Nanobody edits at a helix and strand site on GutM

A tyrosine on a target helix, close to a strand of valines and serine, is the landmark of the site examined here. The target is the transcriptional regulator GutM from Eubacteriales, possibly a single domain of it, and the binder is a nanobody. All structures and effects come from computational prediction, and none has been confirmed by experiment. Residues are numbered sequentially along each chain, without an antibody numbering scheme.

Target sequence: MNSALMFGICLAAALFLQTWGSLVQYRRVTRDYQEIRKRNAVVSVGKSTYRGMNRTAVLGFNSSGILNEAYILSGITVFAKLKPLSGHDGEHYSAVKDYYSKDKRMACVVQAVRYMEGSYD

Starting nanobody: QVKLQESGGGLVQPGESLTLSCAVSVRGFSHYTLGWYRQAPGKQREMVASISSGGSTKYLDSVKGRFTVSRDNTKNTVKLQMNSLKPEDTAIYYCNADRRLYDNEVVYWGQGTQVTVSS

Predicted complex (target, then binder):
Amino acid sequence: MNSALMFGICLAAALFLQTWGSLVQYRRVTRDYQEIRKRNAVVSVGKSTYRGMNRTAVLGFNSSGILNEAYILSGITVFAKLKPLSGHDGEHYSAVKDYYSKDKRMACVVQAVRYMEGSYD
Amino acid sequence: QVKLQESGGGLVQPGESLTLSCAVSVRGFSHYTLGWYRQAPGKQREMVASISSGGSTKYLDSVKGRFTVSRDNTKNTVKLQMNSLKPEDTAIYYCNADRRLYDNEVVYWGQGTQVTVSS
């Protein structure tokens, strides 16, 4: 088997594994998001870019606007997943927004709060 | 306070009909996709019917032809007409409102209403 043919086979295998890994990661993240949507009265998603990296915040609230759970998804690799954002359980959405208001890394959290807060009277 | 209030659930016999209604207290109601989901004991919550902001509908295969979803943008309500009810339709039915704009999404859920079809 010549070297050019072997190189082509290895390249094709690498591209296949990359594609498969991306599909597995997509399905895992989607499944986790759907579970978060089911267990919170209000779910809000915000997105932002920081230093060329996409960041997504998923915030789950009760009907009174109190945070139940929060998650961040960062990056584009096959290892990216929704990571819990701790320290704010039981806080009102306004306190969460104020806490991150000057944090450019967490602009996605602020956007998620802004998108849902207009729905509360 | 945002509220989705379901009503119209109850106990019925097979073959009977029920109308579920959901009052949706959100700003910009006409921009939301509205839906009905159900969850039977020990099972996962599943989409039953949805109606987009433009009026396009989707249905679970097992309820097509029996259930009809509709919306009233002047009363901020979504309704589910359930005809020819079967025991397998027994579940808690949830109203849902979902709005997506660019990179943002917000989802609201009601508390649910019980529908029981006796066997």
């Amino acid at each position: 088997m010549n070297s050019a043919l072997m190189f082509g086979i290895c390249l094709a295998a690498a591209l296949f594994l990359q594609t498969w890994g991306s599909l597995v990661q997509y399905r895992r993240v989607t499944r986790d998001y759907q579970e978060i949507r089911k267990r919170n009265a209000v779910v809000s998603v915000g997105k932002s870019t920081y230093r060329g990296m996409n960041r997504t915040a998923v915030l789950g609230f009760n009907s009174s606007g109190i945070l139940n759970e929060a998650y961040i998804l960062s990056g584009i690799t096959v290892f990216a997943k929704l990571k819990p954002l701790s320290g704010h359980d039981g806080e009102h959405y306004s306190a969460v927004k104020d806490y991150y208001s000057k944090d450019k890394r967490m602009a996605c959290v602020v956007q998620a709060v802004r998108y849902m807060e207009g729905s509360y009277d | 306070q945002v509220k989705l209030q379901e009503s119209g659930g109850g106990l019925v016999q097979p073959g009977e009909s029920l109308t579920l209604s959901c009052a949706v207290s959100v700003r910009g109601f006409s921009h939301y996709t509205l839906g009905w989901y159900r969850q039977a004991p020990g099972k996962q919550r599943e989409m039953v019917a949805s109606i987009s902001s433009g009026g396009s509908t989707k249905y679970l295969d097992s309820v097509k032809g029996r259930f009809t979803v509709s919306r009233d943008n002047t009363k901020n309500t979504v309704k589910l007409q359930m005809n020819s009810l079967k025991p397998e339709d027994t579940a808690i039915y949830y109203c849902n409102a979902d709005r997506r704009l660019y990179d943002n999404e917000v989802v609201y859920w009601g508390q649910g209403t019980q529908v029981t079809v006796s066997s």

In the starting model, the nanobody's CDR3 loop and the adjoining Trp109 pair backbone to backbone with the target strand at Ala41, Val43 and Val45. Binder Leu101, Asn104 and Val106 rest against the landmark, target Tyr115, and binder Asp98 forms a salt bridge with target Arg37. Each trial edits the working design, the best nanobody so far.

Trial 1 puts tyrosine in place of Arg27 in CDR1 and phenylalanine in place of Tyr108 in CDR3. Introduced into this binder, the edits are predicted to improve binding. Arg27 hydrogen bonds to the backbone of target Gly118, whereas tyrosine pairs its backbone with target Ser119 and lies against that residue and Asp121. Phe108 gives up a hydrogen bond to target Ser119 but keeps its packing on Val42 and Ser119 and adds Tyr120. Closer packing may explain the gain, though neither edit is isolated. Both enter the working design.

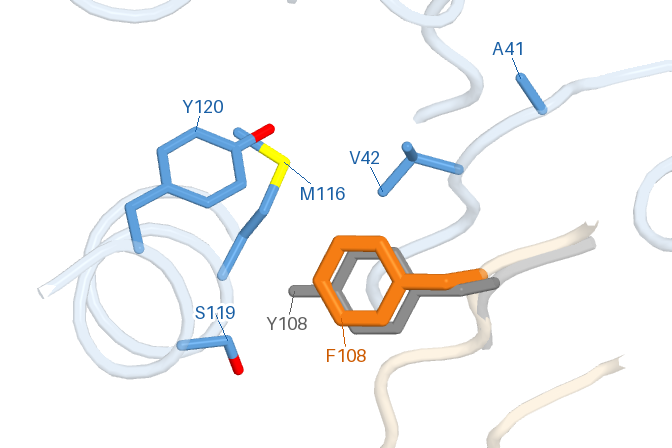
Phenylalanine in place of Tyr108 near target Val42, Ser119 and Tyr120, with the old side chain gray, the new one orange and target residues blue. Only one of the repeated predictions is pictured each time, with dashes for its possible hydrogen bonds; only those that persist from model to model count as bonds in the text.

Trial 2 places glutamine at Asp103, leucine at Val106 and alanine at Phe108, all in CDR3. Following these edits, predicted binding is essentially unaltered, and the working design stands. Gln103 still meets target Lys47, and Leu106 still sits against target Ser44, Tyr115 and Met116. Alanine loses most of the ring's packing, but the binder's N-terminal residues gain contacts with target Val42, Ser63 and Tyr120, which may compensate.

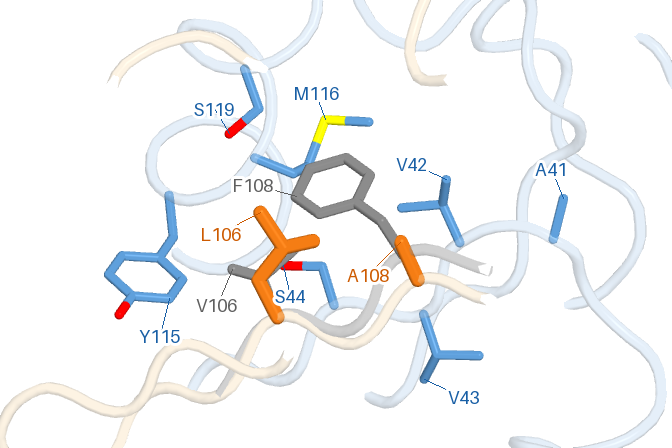
Leucine in place of Val106 and alanine in place of Phe108, with target Val42, Ser44, Tyr115 and Met116.

Given serine in place of Tyr32 in CDR1 and tyrosine in place of Asn104, the variant in trial 3 is expected to roughly equal the working design, and it is set aside. The short serine loses Tyr32's hydrogen bond to target Ser119, while Tyr104 lies on target Tyr115 as asparagine does. Binder Tyr27 also loses touch with Ser119, but new contacts from binder Val2 and Arg99 may restore the balance.

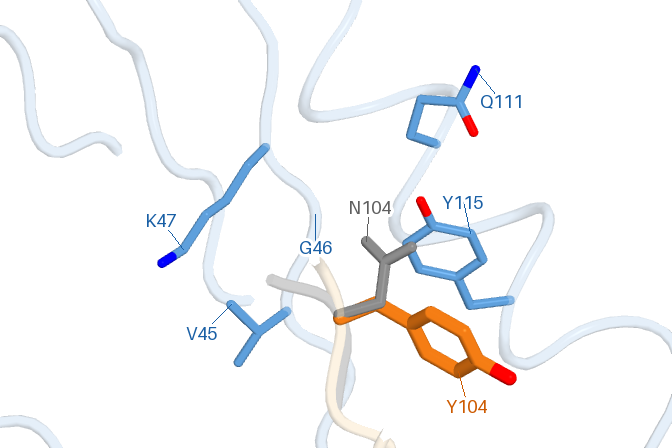
Tyrosine in place of Asn104, with target Val45, Gln111 and Tyr115.

For trial 4, with glutamate in place of Asp98 and proline in place of Asp103, the verdict is likely no change in binding. The longer acid preserves the salt bridge to target Arg37, and proline still rests against target Lys47. A negative charge at 103 thus seems dispensable despite the neighbouring lysine. Neither edit is kept.

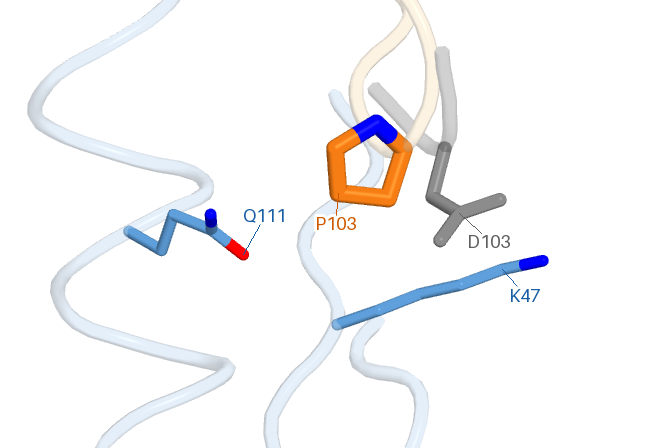
Proline in place of Asp103, with target Lys47 and Gln111.

In trial 5, serine in place of Glu105 in CDR3 and tyrosine in place of Phe108 are predicted to impair binding severely, and both are dropped. In the working design, Glu105 hydrogen bonds to target Tyr33, forms a salt bridge with Arg37 and pairs with Val45. The variant cannot be placed reliably on the target, so there are no new contacts to explain the loss or assign it to either edit.

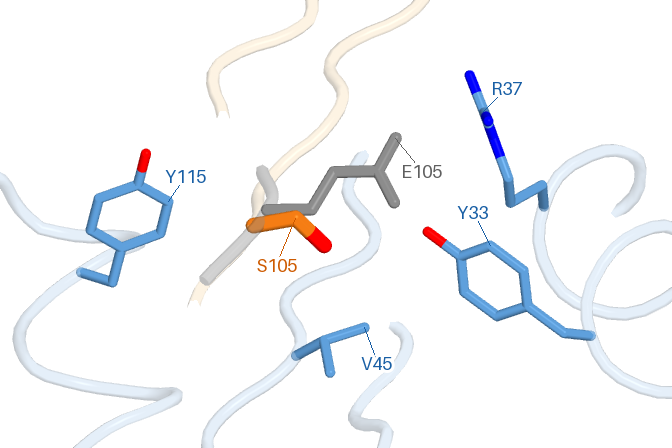
Serine in place of Glu105, with target Tyr33, Arg37 and Val45.

Following the edits of trial 6, aspartate in place of Tyr27 and lysine in place of Arg99 in CDR3, computed binding stays about the same. Asp27 keeps the backbone bond to target Ser119 but brings a like charge near target Asp121. Lys99 settles against target Tyr115, which arginine only grazes, so a small gain may offset a small penalty. The working design is unchanged.

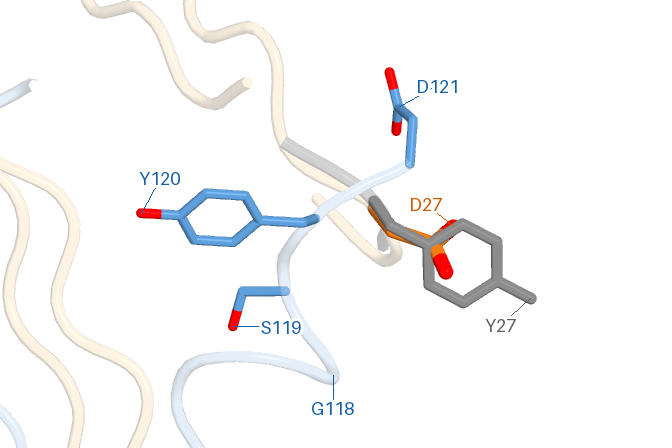
Aspartate in place of Tyr27, with target Ser119 and Asp121.

Given phenylalanine in place of Tyr27 and aspartate in place of Glu105, the variant in trial 7 is expected to fall short of the working design and is discarded. Asp105 reproduces the glutamate's contacts, whereas Phe27 loses the backbone bond to target Ser119 and only brushes the end of the target chain. The visible loss is in CDR1, although the shorter acid could also contribute.

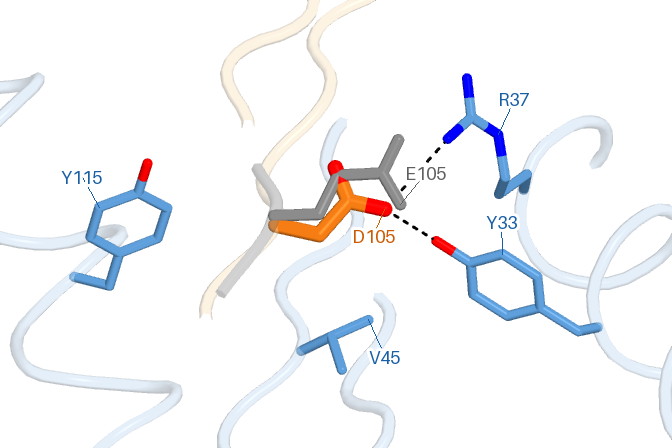
Aspartate in place of Glu105, with target Tyr33, Arg37 and Val45.

For trial 8, with arginine in place of Tyr27 and serine in place of Glu105, the forecast is likely better binding. The restored Arg27 keeps the tyrosine's contacts and puts a positive charge near target Asp121. Ser105 gives up the bonds to target Tyr33 and Arg37 but stays paired with Val45 and adds a hydrogen bond to Ser44, while binder Val107 gains packing on target Val43. Serine at 105 also appears in trial 5, so its effect evidently depends on the accompanying residues. Both edits are carried forward.

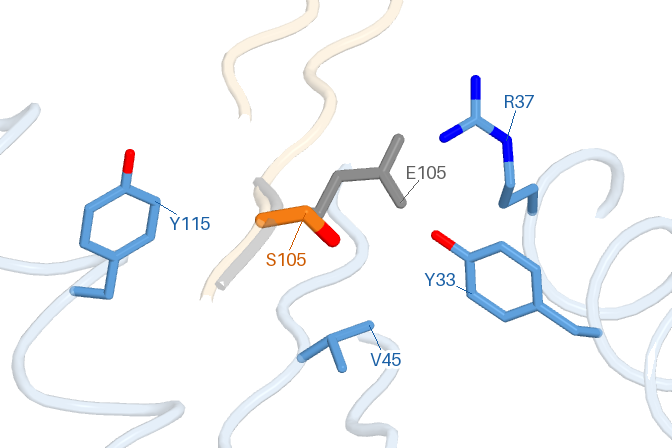
Serine in place of Glu105, with target Tyr33, Arg37, Val45 and Tyr115.

Introduced in trial 9, valine in place of Asn104 and asparagine in place of Ser105 are predicted to weaken binding greatly. The original residues touch target Tyr115, Ser44 and Val45, but the variant yields no trustworthy arrangement. A branched valine might disturb the loop as it joins the target strand, though contacts cannot test this. The working design stands.

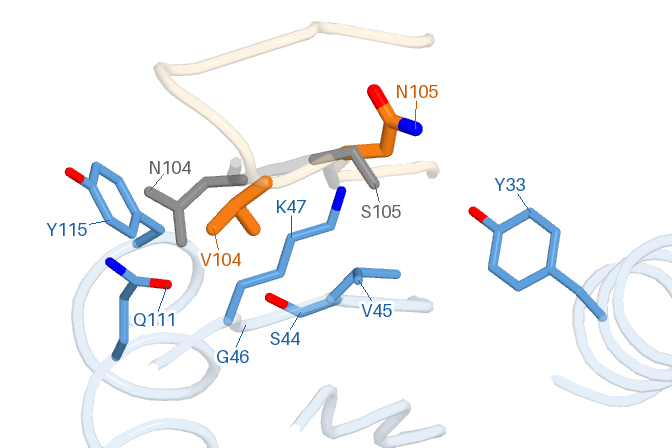
Valine in place of Asn104 and asparagine in place of Ser105, with target Ser44, Val45 and Tyr115.

Trial 10 places leucine at Arg99, serine at Leu101 and aspartate at Ser105. Following these CDR3 edits, modelled binding hardly moves, and none is retained. Leu99 packs on target Tyr115 as arginine now does, while the smaller Ser101 largely lets go of it. Asp105 recovers the bonds to target Tyr33 and Arg37, without a net advantage in this combination.

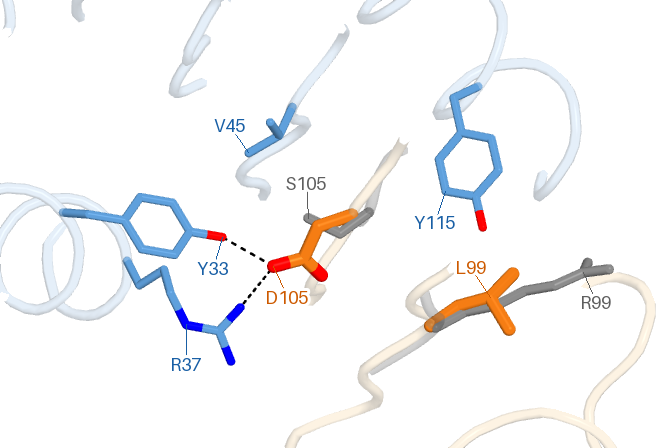
Aspartate in place of Ser105 and leucine in place of Arg99, with target Tyr33, Arg37 and Tyr115.

Given tryptophan in place of Tyr32 and proline in place of Tyr102 in CDR3, the variant in trial 11 is expected to surpass the working design, and it takes over that role. Trp32 exchanges a hydrogen bond to target Ser119 for packing against it. Tyr102 has no lasting contact, and proline only skims target Lys47, but binder Asp103 now pairs with that lysine's backbone. Proline may stiffen the loop in a suitable shape, although the broader ring at 32 could equally be responsible.

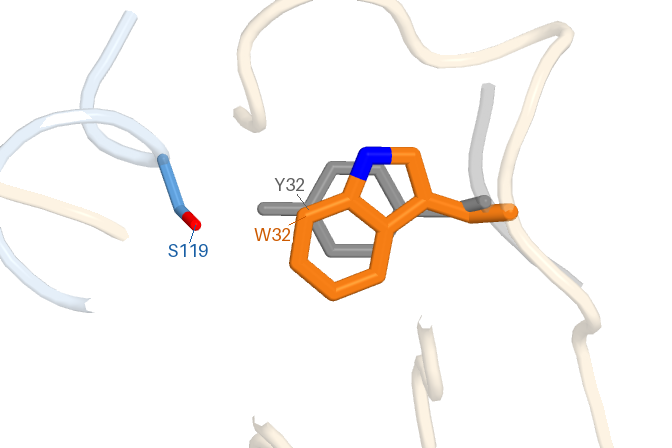
Tryptophan in place of Tyr32, with target Ser119.

For trial 12, with phenylalanine in place of Val107 in CDR3 and tyrosine in place of Phe108, the outlook is likely no change in binding, so neither is adopted. Phe107 retains the backbone pairing with target Val43 and the packing on target Arg37. That arginine loses its salt bridge to binder Asp98 but gains a hydrogen bond from binder Tyr37 in the framework. Tyr108 regains its hydrogen bond to target Ser119 while losing packing on Met116, Ser119 and Tyr120, and these exchanges may cancel.

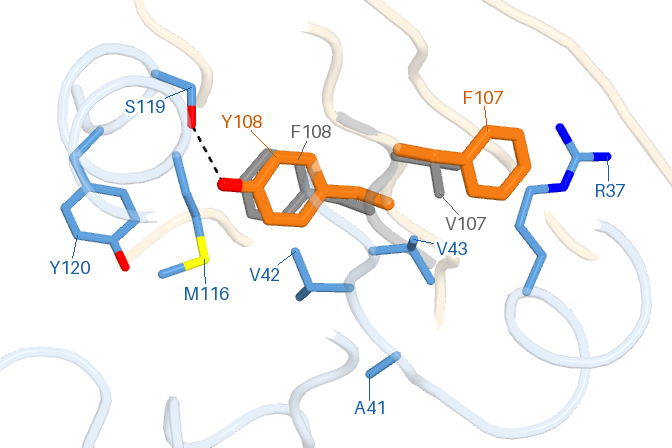
Tyrosine in place of Phe108 and phenylalanine in place of Val107, with target Arg37, Val42, Val43 and Ser119.

In trial 13, glutamate in place of Asp98, asparagine in place of Leu101 and phenylalanine in place of Val107 are together predicted to improve binding. Glu98 sits at the fringe of target Tyr33 and Arg37 without a salt bridge, and Asn101 maintains contact with target Tyr115. Phe107 again lies on target Arg37, which again bonds to binder Tyr37. An aromatic ring suits arginine's flat charged group, and keeping Phe108 may let that benefit show, but no edit is isolated. All three join the working design.

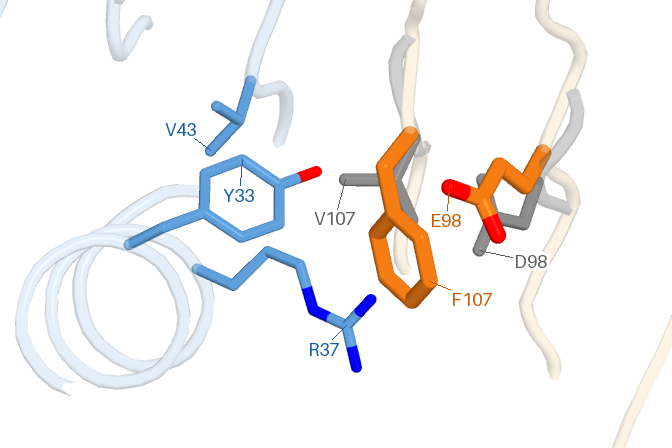
Phenylalanine in place of Val107 and glutamate in place of Asp98, with target Tyr33, Arg37 and Val43.

Following the edits of trial 14, glycine in place of Asp103 and proline in place of Phe107, predicted binding is sharply reduced, and both are rejected. The original residues pair with the backbones of target Lys47 and Val43, and the variant has no dependable placement. Proline lacks the amide hydrogen used in strand pairing and glycine loosens a loop, so either could plausibly undo this arrangement.

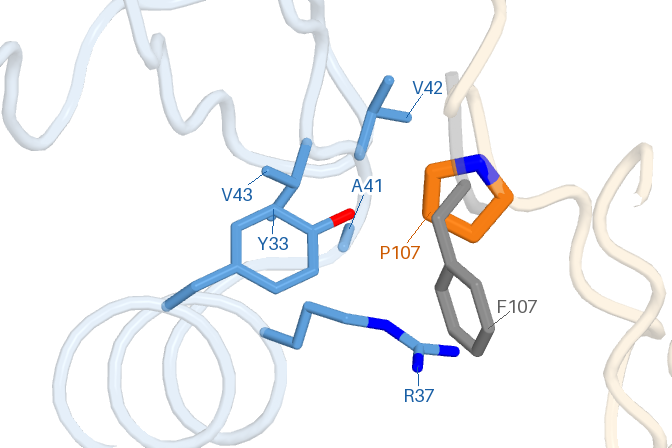
Proline in place of Phe107, with target Arg37, Val42 and Val43.

Given tyrosine in place of Asp103 and histidine in place of Val106, the variant in trial 15 is expected to fall far short of the working design, which stands. Tyr103 preserves the backbone bond to target Lys47. His106 keeps the valine's neighbours and adds a hydrogen bond to target Ser44, while binder Arg27 loses one to target Tyr120. These contacts do not explain so large a loss, but a polar ring may fit poorly against target Tyr115 and Met116, where valine and leucine are accommodated.

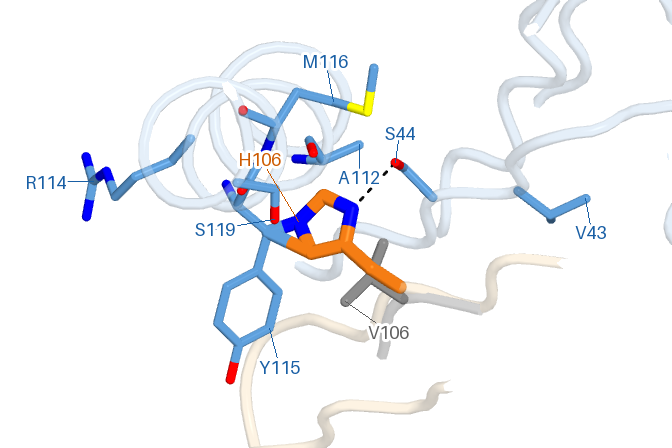
Histidine in place of Val106, with target Ser44, Tyr115 and Met116.

For trial 16, with threonine in place of Asn104, glycine in place of Ser105 and tyrosine in place of Phe107, the forecast is likely much worse binding, and none is kept. Threonine loses the asparagine's hydrogen bonds to the backbones of target Val45 and Gln111, and glycine loses the bond to target Ser44. Tyr107 adds packing on target Tyr33, but binder Tyr37, Asn101 and Val106 each shed a contact. The loop appears to loosen broadly, with no single edit identifiable as the cause.

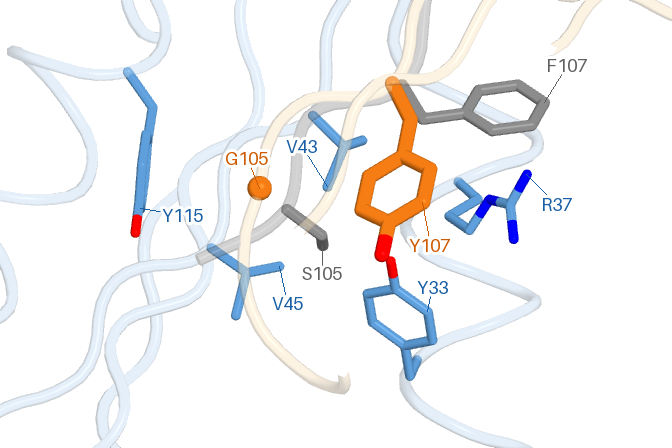
Tyrosine in place of Phe107 and glycine in place of Ser105, with target Tyr33, Arg37, Val43 and Val45.

The best design is that of trial 13, which has a confidently modelled interface and is predicted to bind far better than the start. Its new residues are Trp32, Glu98, Asn101, Pro102, Ser105, Phe107 and Phe108, and position 27 is once again arginine.

Final nanobody: QVKLQESGGGLVQPGESLTLSCAVSVRGFSHWTLGWYRQAPGKQREMVASISSGGSTKYLDSVKGRFTVSRDNTKNTVKLQMNSLKPEDTAIYYCNAERRNPDNSVFFWGQGTQVTVSS

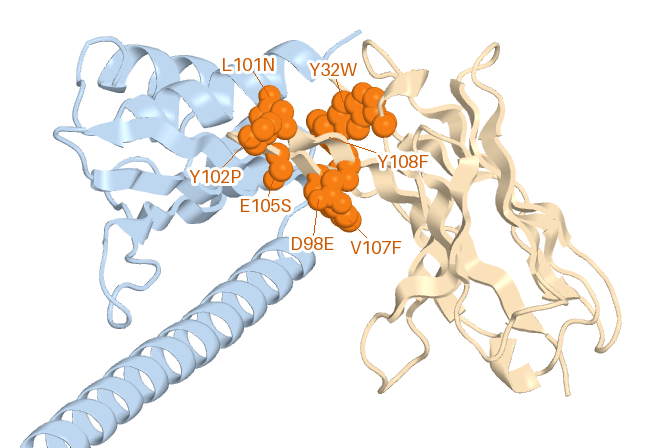
The whole final complex, with the target pale blue, the binder pale orange and side chains that differ from the start as orange spheres.

The predictions favor a binder that extends the target's strand, with positions 103, 105, 107 and 109 pairing with the backbones of target Lys47, Val45, Val43 and Ala41. Along that stretch, they favor a hydrogen-bonding asparagine at 104, a small serine at 105 and an aliphatic residue at 106 against target Tyr115 and Met116. Phenylalanine suits both 107, on target Arg37, and 108, beside target Val42 and Tyr120. In CDR1, arginine at 27 and tryptophan at 32 cover target Ser119, and proline at 102 may help shape CDR3. A salt bridge to target Arg37 appears optional, and position 103 accepts several side chains.

The predictions caution against proline at 107, histidine at 106, branched valine or threonine at 104, and glycine at 103 or 105. Each occurs only alongside other edits, so the firmest guidance is to preserve the shape of this strand and the nonpolar packing beside it.